# Interface mutations in a minibinder against a Pseudomonas sensor histidine kinase

The binder covers a mostly helical surface of a Pseudomonas sensor histidine kinase, where valine, leucine and methionine side chains lie among acidic residues. It is a 77-residue minibinder that meets this surface with its first and second helices. All structures and binding changes described here come from computational prediction, not laboratory measurement.

Target sequence: MTDPHVDREVLDTLREVMEDGYTELLETFLADSQSRLHELQDSTSAKALSDVAHSFKGSASNMGAVRLAELCQDLESNAKDKSPEALAQLVADIHSEFAEVRPVYESEKHHAHIH

Starting design: PPNLTPEEREEAIRRHWPMARELIRRARARAAERGISPDEAERLVEIVFGAVRSLAGDVLSHEDVEAIVEEVRRESQ

Folding the sequences together gives this model.
Amino acid sequence: MTDPHVDREVLDTLREVMEDGYTELLETFLADSQSRLHELQDSTSAKALSDVAHSFKGSASNMGAVRLAELCQDLESNAKDKSPEALAQLVADIHSEFAEVRPVYESEKHHAHIH
Amino acid sequence: PPNLTPEEREEAIRRHWPMARELIRRARARAAERGISPDEAERLVEIVFGAVRSLAGDVLSHEDVEAIVEEVRRESQ
Repeated sequence: MTDPHVDREVLDTLREVMEDGYTELLETFLADSQSRLHELQDSTSAKALSDVAHSFKGSASNMGAVRLAELCQDLESNAKDKSPEALAQLVADIHSEFAEVRPVYESEKHHAHIH
Repeated sequence: PPNLTPEEREEAIRRHWPMARELIRRARARAAERGISPDEAERLVEIVFGAVRSLAGDVLSHEDVEAIVEEVRRESQ
């Protein structure tokens, strides 16, 4: 059960409404997420981290990645108040959460293509 | 893609606008079909709004998608 990580009602809604576009949406989310993770690693200021986290929170929320969105919210809201070590740990936690949920979204792509 | 020419951007808008409109229309149709409360119907449309933004974020602005939502709403009157 992945309820604390992924909101399946969101994914079920998207699958029904998007039809053939659902696979493209999943691909876009996975690719954008990887790009944003790279940006977080490259960011050198609280402002840059907060800006990337804001964007990542938005896409994560839209796709039902609820814990990922919560971590991004923490980073967005608190980046200026965290030590460099705490920021690095939060970025690492965001990486770990994405790795945790990635198989769900990959599996959704295969679900959409079951013959 | 980050480096669209003006012509490529205009073509991308023409492609994405009907797609966004169809998805919003479909979301509203499914809400009506289910007979769900206005609050739940709004949530369903918001989920689809987010998906449209994800697929067309560099081409359709937030305001563009809001205009599409309103356009579809009026058509159902």

Initially, the binder's Arg26, Arg30 and Arg34 form salt bridges with target Glu16 or Glu19, while its Leu23, Leu44, Ile47, Val48, Ala51 and Leu55 supply nonpolar packing. Each mutant is built on and compared with the working design, the highest-ranked sequence up to that point.

1. Alanine 27, in the binder's first helix, is mutated to phenylalanine. The alanine only grazes target Val17. Predicted affinity falls, and the mutation is dropped. The mutant cannot be placed reliably on the target, so its contacts are unknown, but an aromatic ring may be too bulky for the space beside Val17.

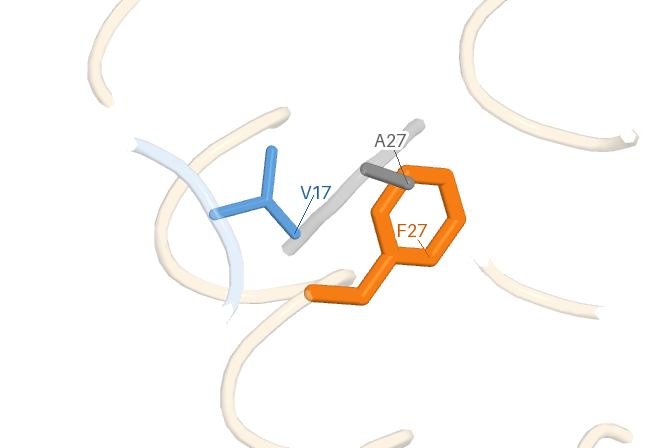
Alanine 27 to phenylalanine beside target Val17, with the old side chain in gray, the new one in orange and the target in blue. Dashes in these pictures mark polar contacts in a single prediction; only those that persist from model to model count as bonds in the text.

2. Arginine 26 to methionine is combined with arginine 30 to isoleucine. Both arginines form salt bridges with target Glu19; Arg26 also hydrogen-bonds to the backbone of target Val17, and Arg30 rests against target Glu16. The mutant ranks far lower and is discarded. No dependable complex emerges. Losing positive charge opposite an acidic patch is a likely cause, although the effects of the two mutations cannot be separated.

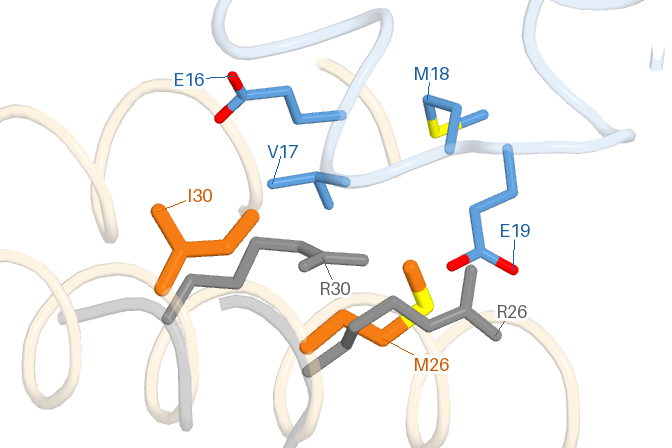
Arginine 26 to methionine and arginine 30 to isoleucine, with target Glu16, Val17, Met18 and Glu19.

3. Arginine 26 to glycine is paired with leucine 55 to phenylalanine. The arginine engages target Val17 and Glu19, while the leucine, in the second helix, lies against target Glu24 and Leu25. The pair is predicted to diminish binding sharply and is not kept. The binder's position becomes uncertain. Glycine gives up the salt bridge and tends to destabilize helices, and phenylalanine may crowd its neighbors, so either could be responsible.

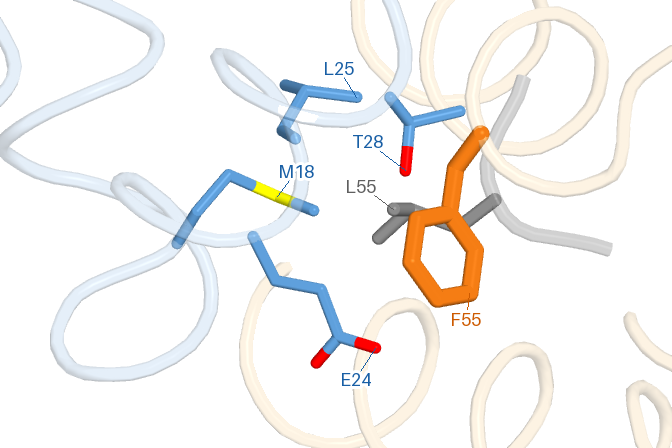
Leucine 55 to phenylalanine, with target Met18, Glu24, Leu25 and Thr28.

4. Serine 54, a second-helix residue in marginal contact with target Leu25, Thr28 and Asn62, is mutated to valine. Predicted affinity rises greatly, and this becomes the working design. The valine nestles against target Leu25, Phe29, Ser59 and Met63, although binder Ala51 loses contact with target Met18. A branched, nonpolar side chain probably fills a largely hydrophobic hollow that the small, polar serine leaves open.

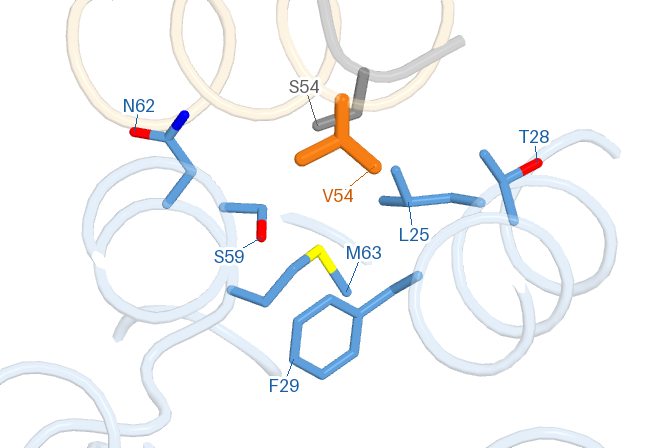
Serine 54 to valine among target Leu25, Thr28, Phe29, Ser59, Asn62 and Met63.

5. Isoleucine 36 to methionine accompanies leucine 44 to valine. Ile36 sits in a binder loop with no persistent target contact, and Leu44, in the second helix, now only brushes target Thr13 and Val17. The modelled interface improves, and both mutations are carried forward. The valine packs against target Thr13, whereas the methionine remains unengaged. The shorter side chain at 44 may fit more neatly, but neither mutation is tested alone.

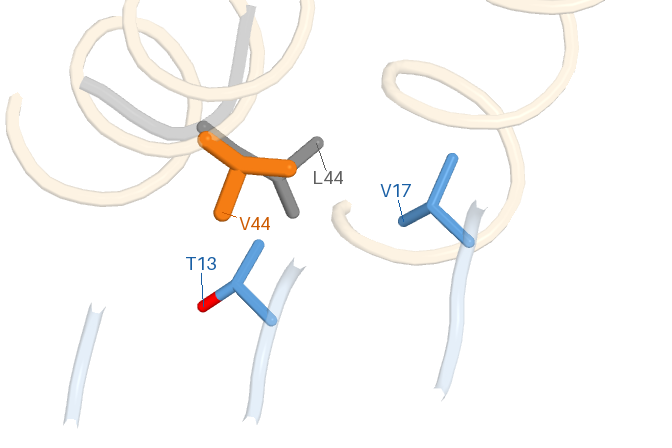
Leucine 44 to valine, with target Thr13 and Val17.

6. Leucine 23, which meets target Met18 from the first helix, is mutated to valine. The ranking is essentially unchanged, so leucine stays. Valine still reaches Met18, and binder Ala51 gains contact with target Leu14 and Met18. Either aliphatic side chain appears sufficient to cover the methionine.

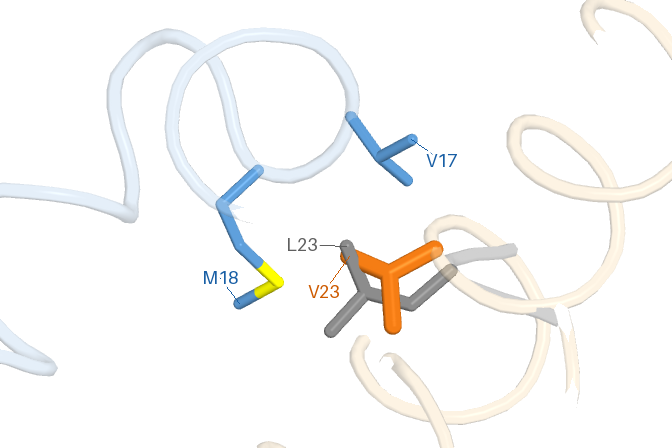
Leucine 23 to valine, with target Val17 and Met18.

7. Alanine 51, in the second helix against target Leu25, is mutated to glycine. Predicted affinity holds about level, and the working design keeps alanine. Glycine only skims target Leu14 and Leu25. Elsewhere, binder Ile47 reaches target Glu9 and binder Leu55 reaches target Met18, while binder Val44 leaves target Thr13. This repacking may compensate for the missing methyl group in this background.

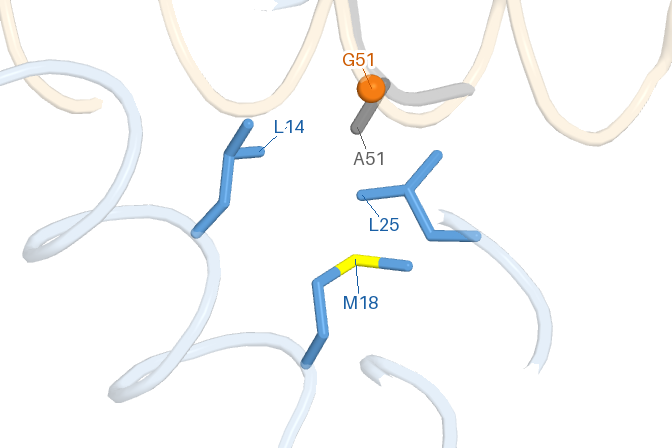
Alanine 51 to glycine, with target Leu14, Met18 and Leu25.

8. Arginine 26 to histidine is combined with valine 48 to serine. Both original residues pack against target Val17, and the arginine adds its backbone hydrogen bond and its salt bridge to target Glu19. The modelled interface deteriorates, and neither mutation is kept. Histidine makes only glancing contact with Val17 and Glu19, as does serine with Val17, and packing against target Glu16 passes from binder Arg30 to Arg34. Lost charge pairing and reduced hydrophobic cover could both contribute.

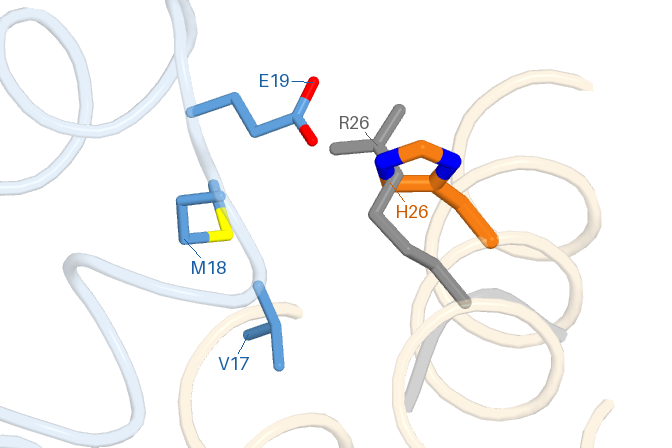
Arginine 26 to histidine, with target Val17, Met18 and Glu19.

9. Arginine 53, in the second helix and just within reach of target Asn62, is mutated to tyrosine. This mutant ranks lower and is set aside. Tyrosine touches Asn62 just as lightly, and binder Arg26 gains a hydrogen bond to the backbone of target Met18. These contacts do not explain the decline, though removing a positive charge may be unfavorable against an acidic target.

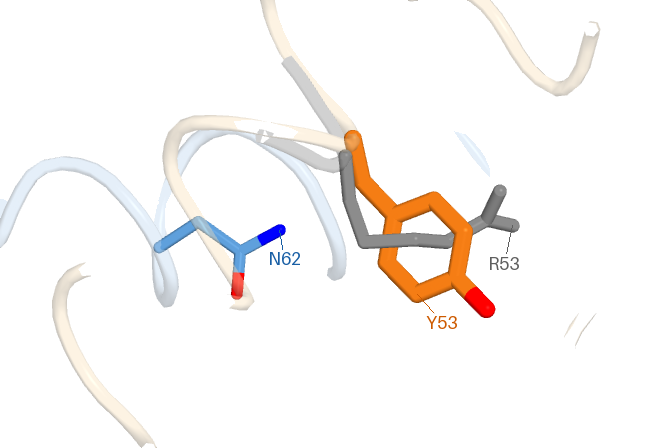
Arginine 53 to tyrosine beside target Asn62.

10. Tryptophan 17, a first-helix binder residue with no consistent target contact, is mutated to lysine. The change is predicted to boost binding and joins the working design. Lysine does not engage the target either, but binder Arg26 now hydrogen-bonds to the backbone of target Met18, and binder Ala51 and Asp58 pack against target Met18 and Thr28, respectively. The effect seems indirect, perhaps arising from long-range attraction to the acidic surface or a small shift of the helices.

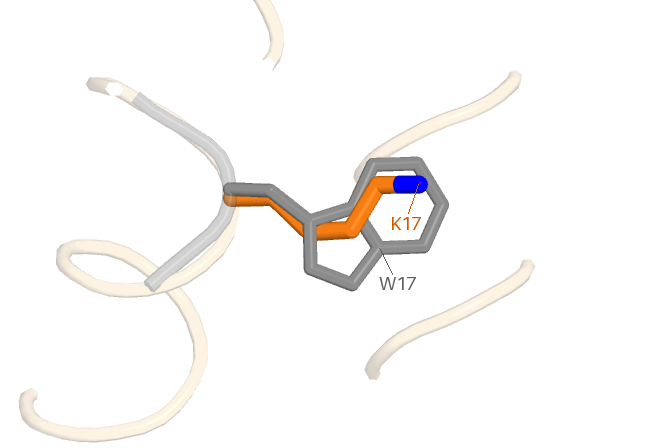
Tryptophan 17 to lysine, with no target residue near enough to be drawn.

11. Aspartate 58 is mutated to alanine. The aspartate, in the second helix, rests on target Thr28 and lies near the similarly charged target Asp32. Predicted affinity scarcely moves, and aspartate is retained. Alanine has little contact with either residue, and binder Arg26 stops packing against target Val17. Relief of charge repulsion may roughly cancel the lost packing.

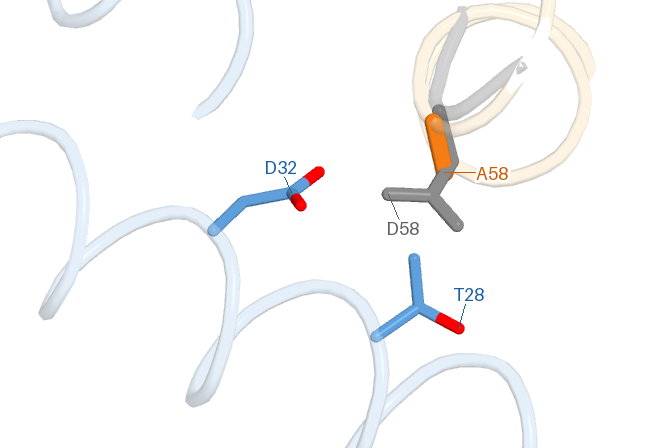
Aspartate 58 to alanine, with target Thr28 and Asp32.

12. Arginine 30, which lies across target Glu16 and Val17 and pairs with target Glu19, is mutated to tyrosine. The mutant ranks alongside the working design and does not replace it. Tyrosine preserves the packing without the salt bridge, while binder Arg26 loses its hydrogen bond to target Val17 and its packing against Glu19. The broad ring may make up for these losses, which suggests that charge is dispensable at position 30.

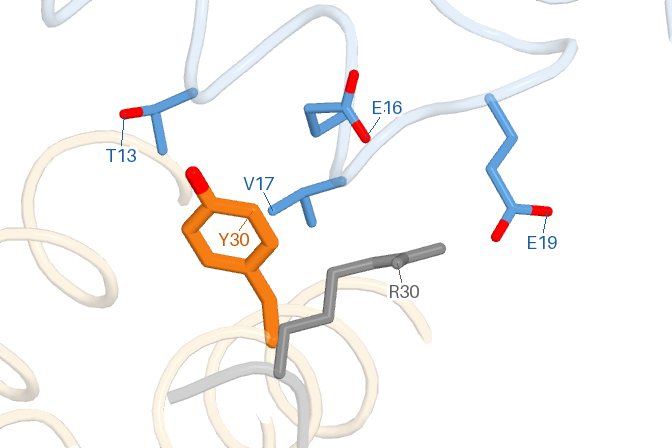
Arginine 30 to tyrosine, with target Thr13, Glu16, Val17 and Glu19.

13. Aspartate 58, against target Thr28 and near target Asp32, is mutated to glutamate. The modelled interface is about as favorable as before, so aspartate remains. Glutamate keeps the Thr28 contact, and its charge no longer sits close to Asp32. Together with the alanine mutant, this suggests that the repulsion costs little.

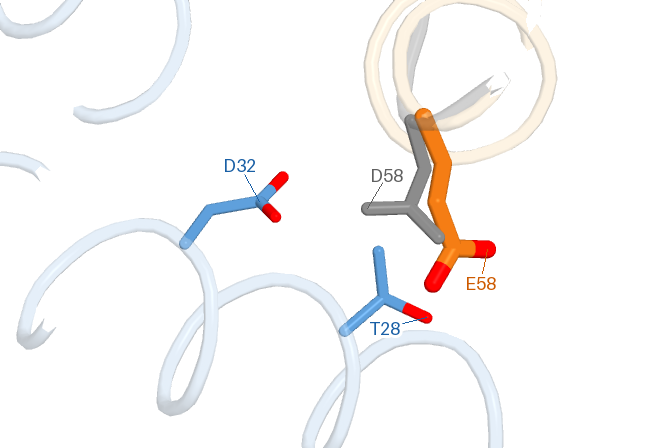
Aspartate 58 to glutamate, with target Thr28 and Asp32.

14. Alanine 51 to glycine is tested again, now that the binder carries Lys17 and the alanine touches both Met18 and Leu25 of the target. Predicted affinity falls, and alanine stays. Glycine again skims target Leu14 and Leu25, and binder Leu55 reaches Met18, but binder Val54 and Asp58 lose their packing against target Thr28, with the aspartate also moving away from target Asp32. The methyl group may matter more here than in mutant 7 because it supports a more closely seated second helix.

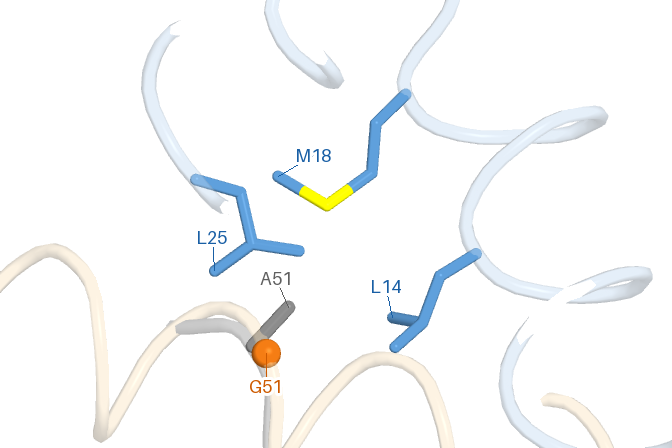
Alanine 51 to glycine near target Leu14, Met18 and Leu25.

15. Alanine 29, in the first helix and without lasting target contact, is mutated to arginine. The mutation is predicted to diminish binding and is dropped. Arginine finds no steady partner, binder Ala51 parts from target Met18, and binder Asp58 withdraws from target Thr28 and Asp32. No direct contact accounts for the result, but added positive charge does not appear to help at every position.

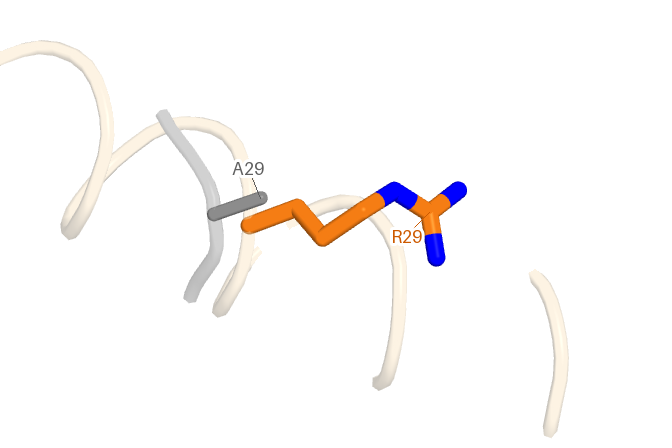
Alanine 29 to arginine, with no target residue close enough to appear.

16. Valine 54, surrounded by target Leu25, Thr28, Phe29, Ser59 and Met63, is mutated to isoleucine. The mutant ranks lower, so valine is retained. Isoleucine keeps these contacts except that with Phe29, while binder Ala51 loses target Met18 and binder Asp58 moves off target Thr28 and Asp32. The extra carbon probably overfills the hollow and props the helix away.

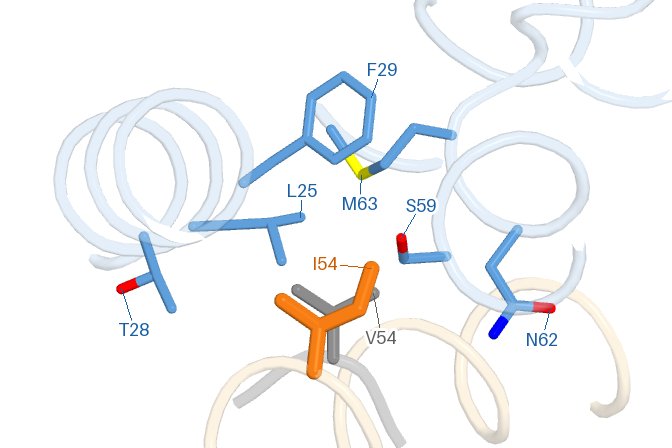
Valine 54 to isoleucine among target Leu25, Thr28, Phe29, Ser59, Asn62 and Met63.

The best design overall is mutant 10, which carries tryptophan 17 to lysine, isoleucine 36 to methionine, leucine 44 to valine and serine 54 to valine. It ranks far higher than the starting design, and its interface is predicted with confidence.

Final design: PPNLTPEEREEAIRRHKPMARELIRRARARAAERGMSPDEAERVVEIVFGAVRVLAGDVLSHEDVEAIVEEVRRESQ

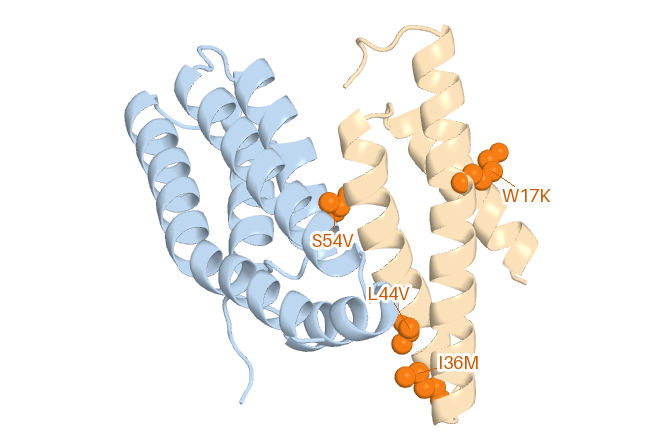
The whole final complex, with the target in pale blue, the binder in pale orange and the side chains that differ from the start as orange spheres.

The predictions favor a binder with closely fitted aliphatic side chains bordered by arginines. On its second helix, valine is preferred to serine or isoleucine at 54, facing target Leu25, Phe29 and Met63. Binder Val44, Ile47, Val48, Ala51 and Leu55 extend this nonpolar strip, with Ala27 and either leucine or valine at 23 covering target Val17 and Met18. At the acidic edge, binder Arg26 engages target Glu19 and the adjacent backbone; every mutant lacking it ranks lower, although each carries another mutation. Binder Arg34 pairs with target Glu16, and binder Arg43 with target Asp7 and Glu9, but neither arginine is varied. Binder position 30 accepts arginine or tyrosine, 58 accepts aspartate, glutamate or alanine, and 17, outside the contact surface, favors lysine over tryptophan. The predictions argue against phenylalanine at 27, arginine at 29, tyrosine at 53 and, once Lys17 is present, glycine at 51.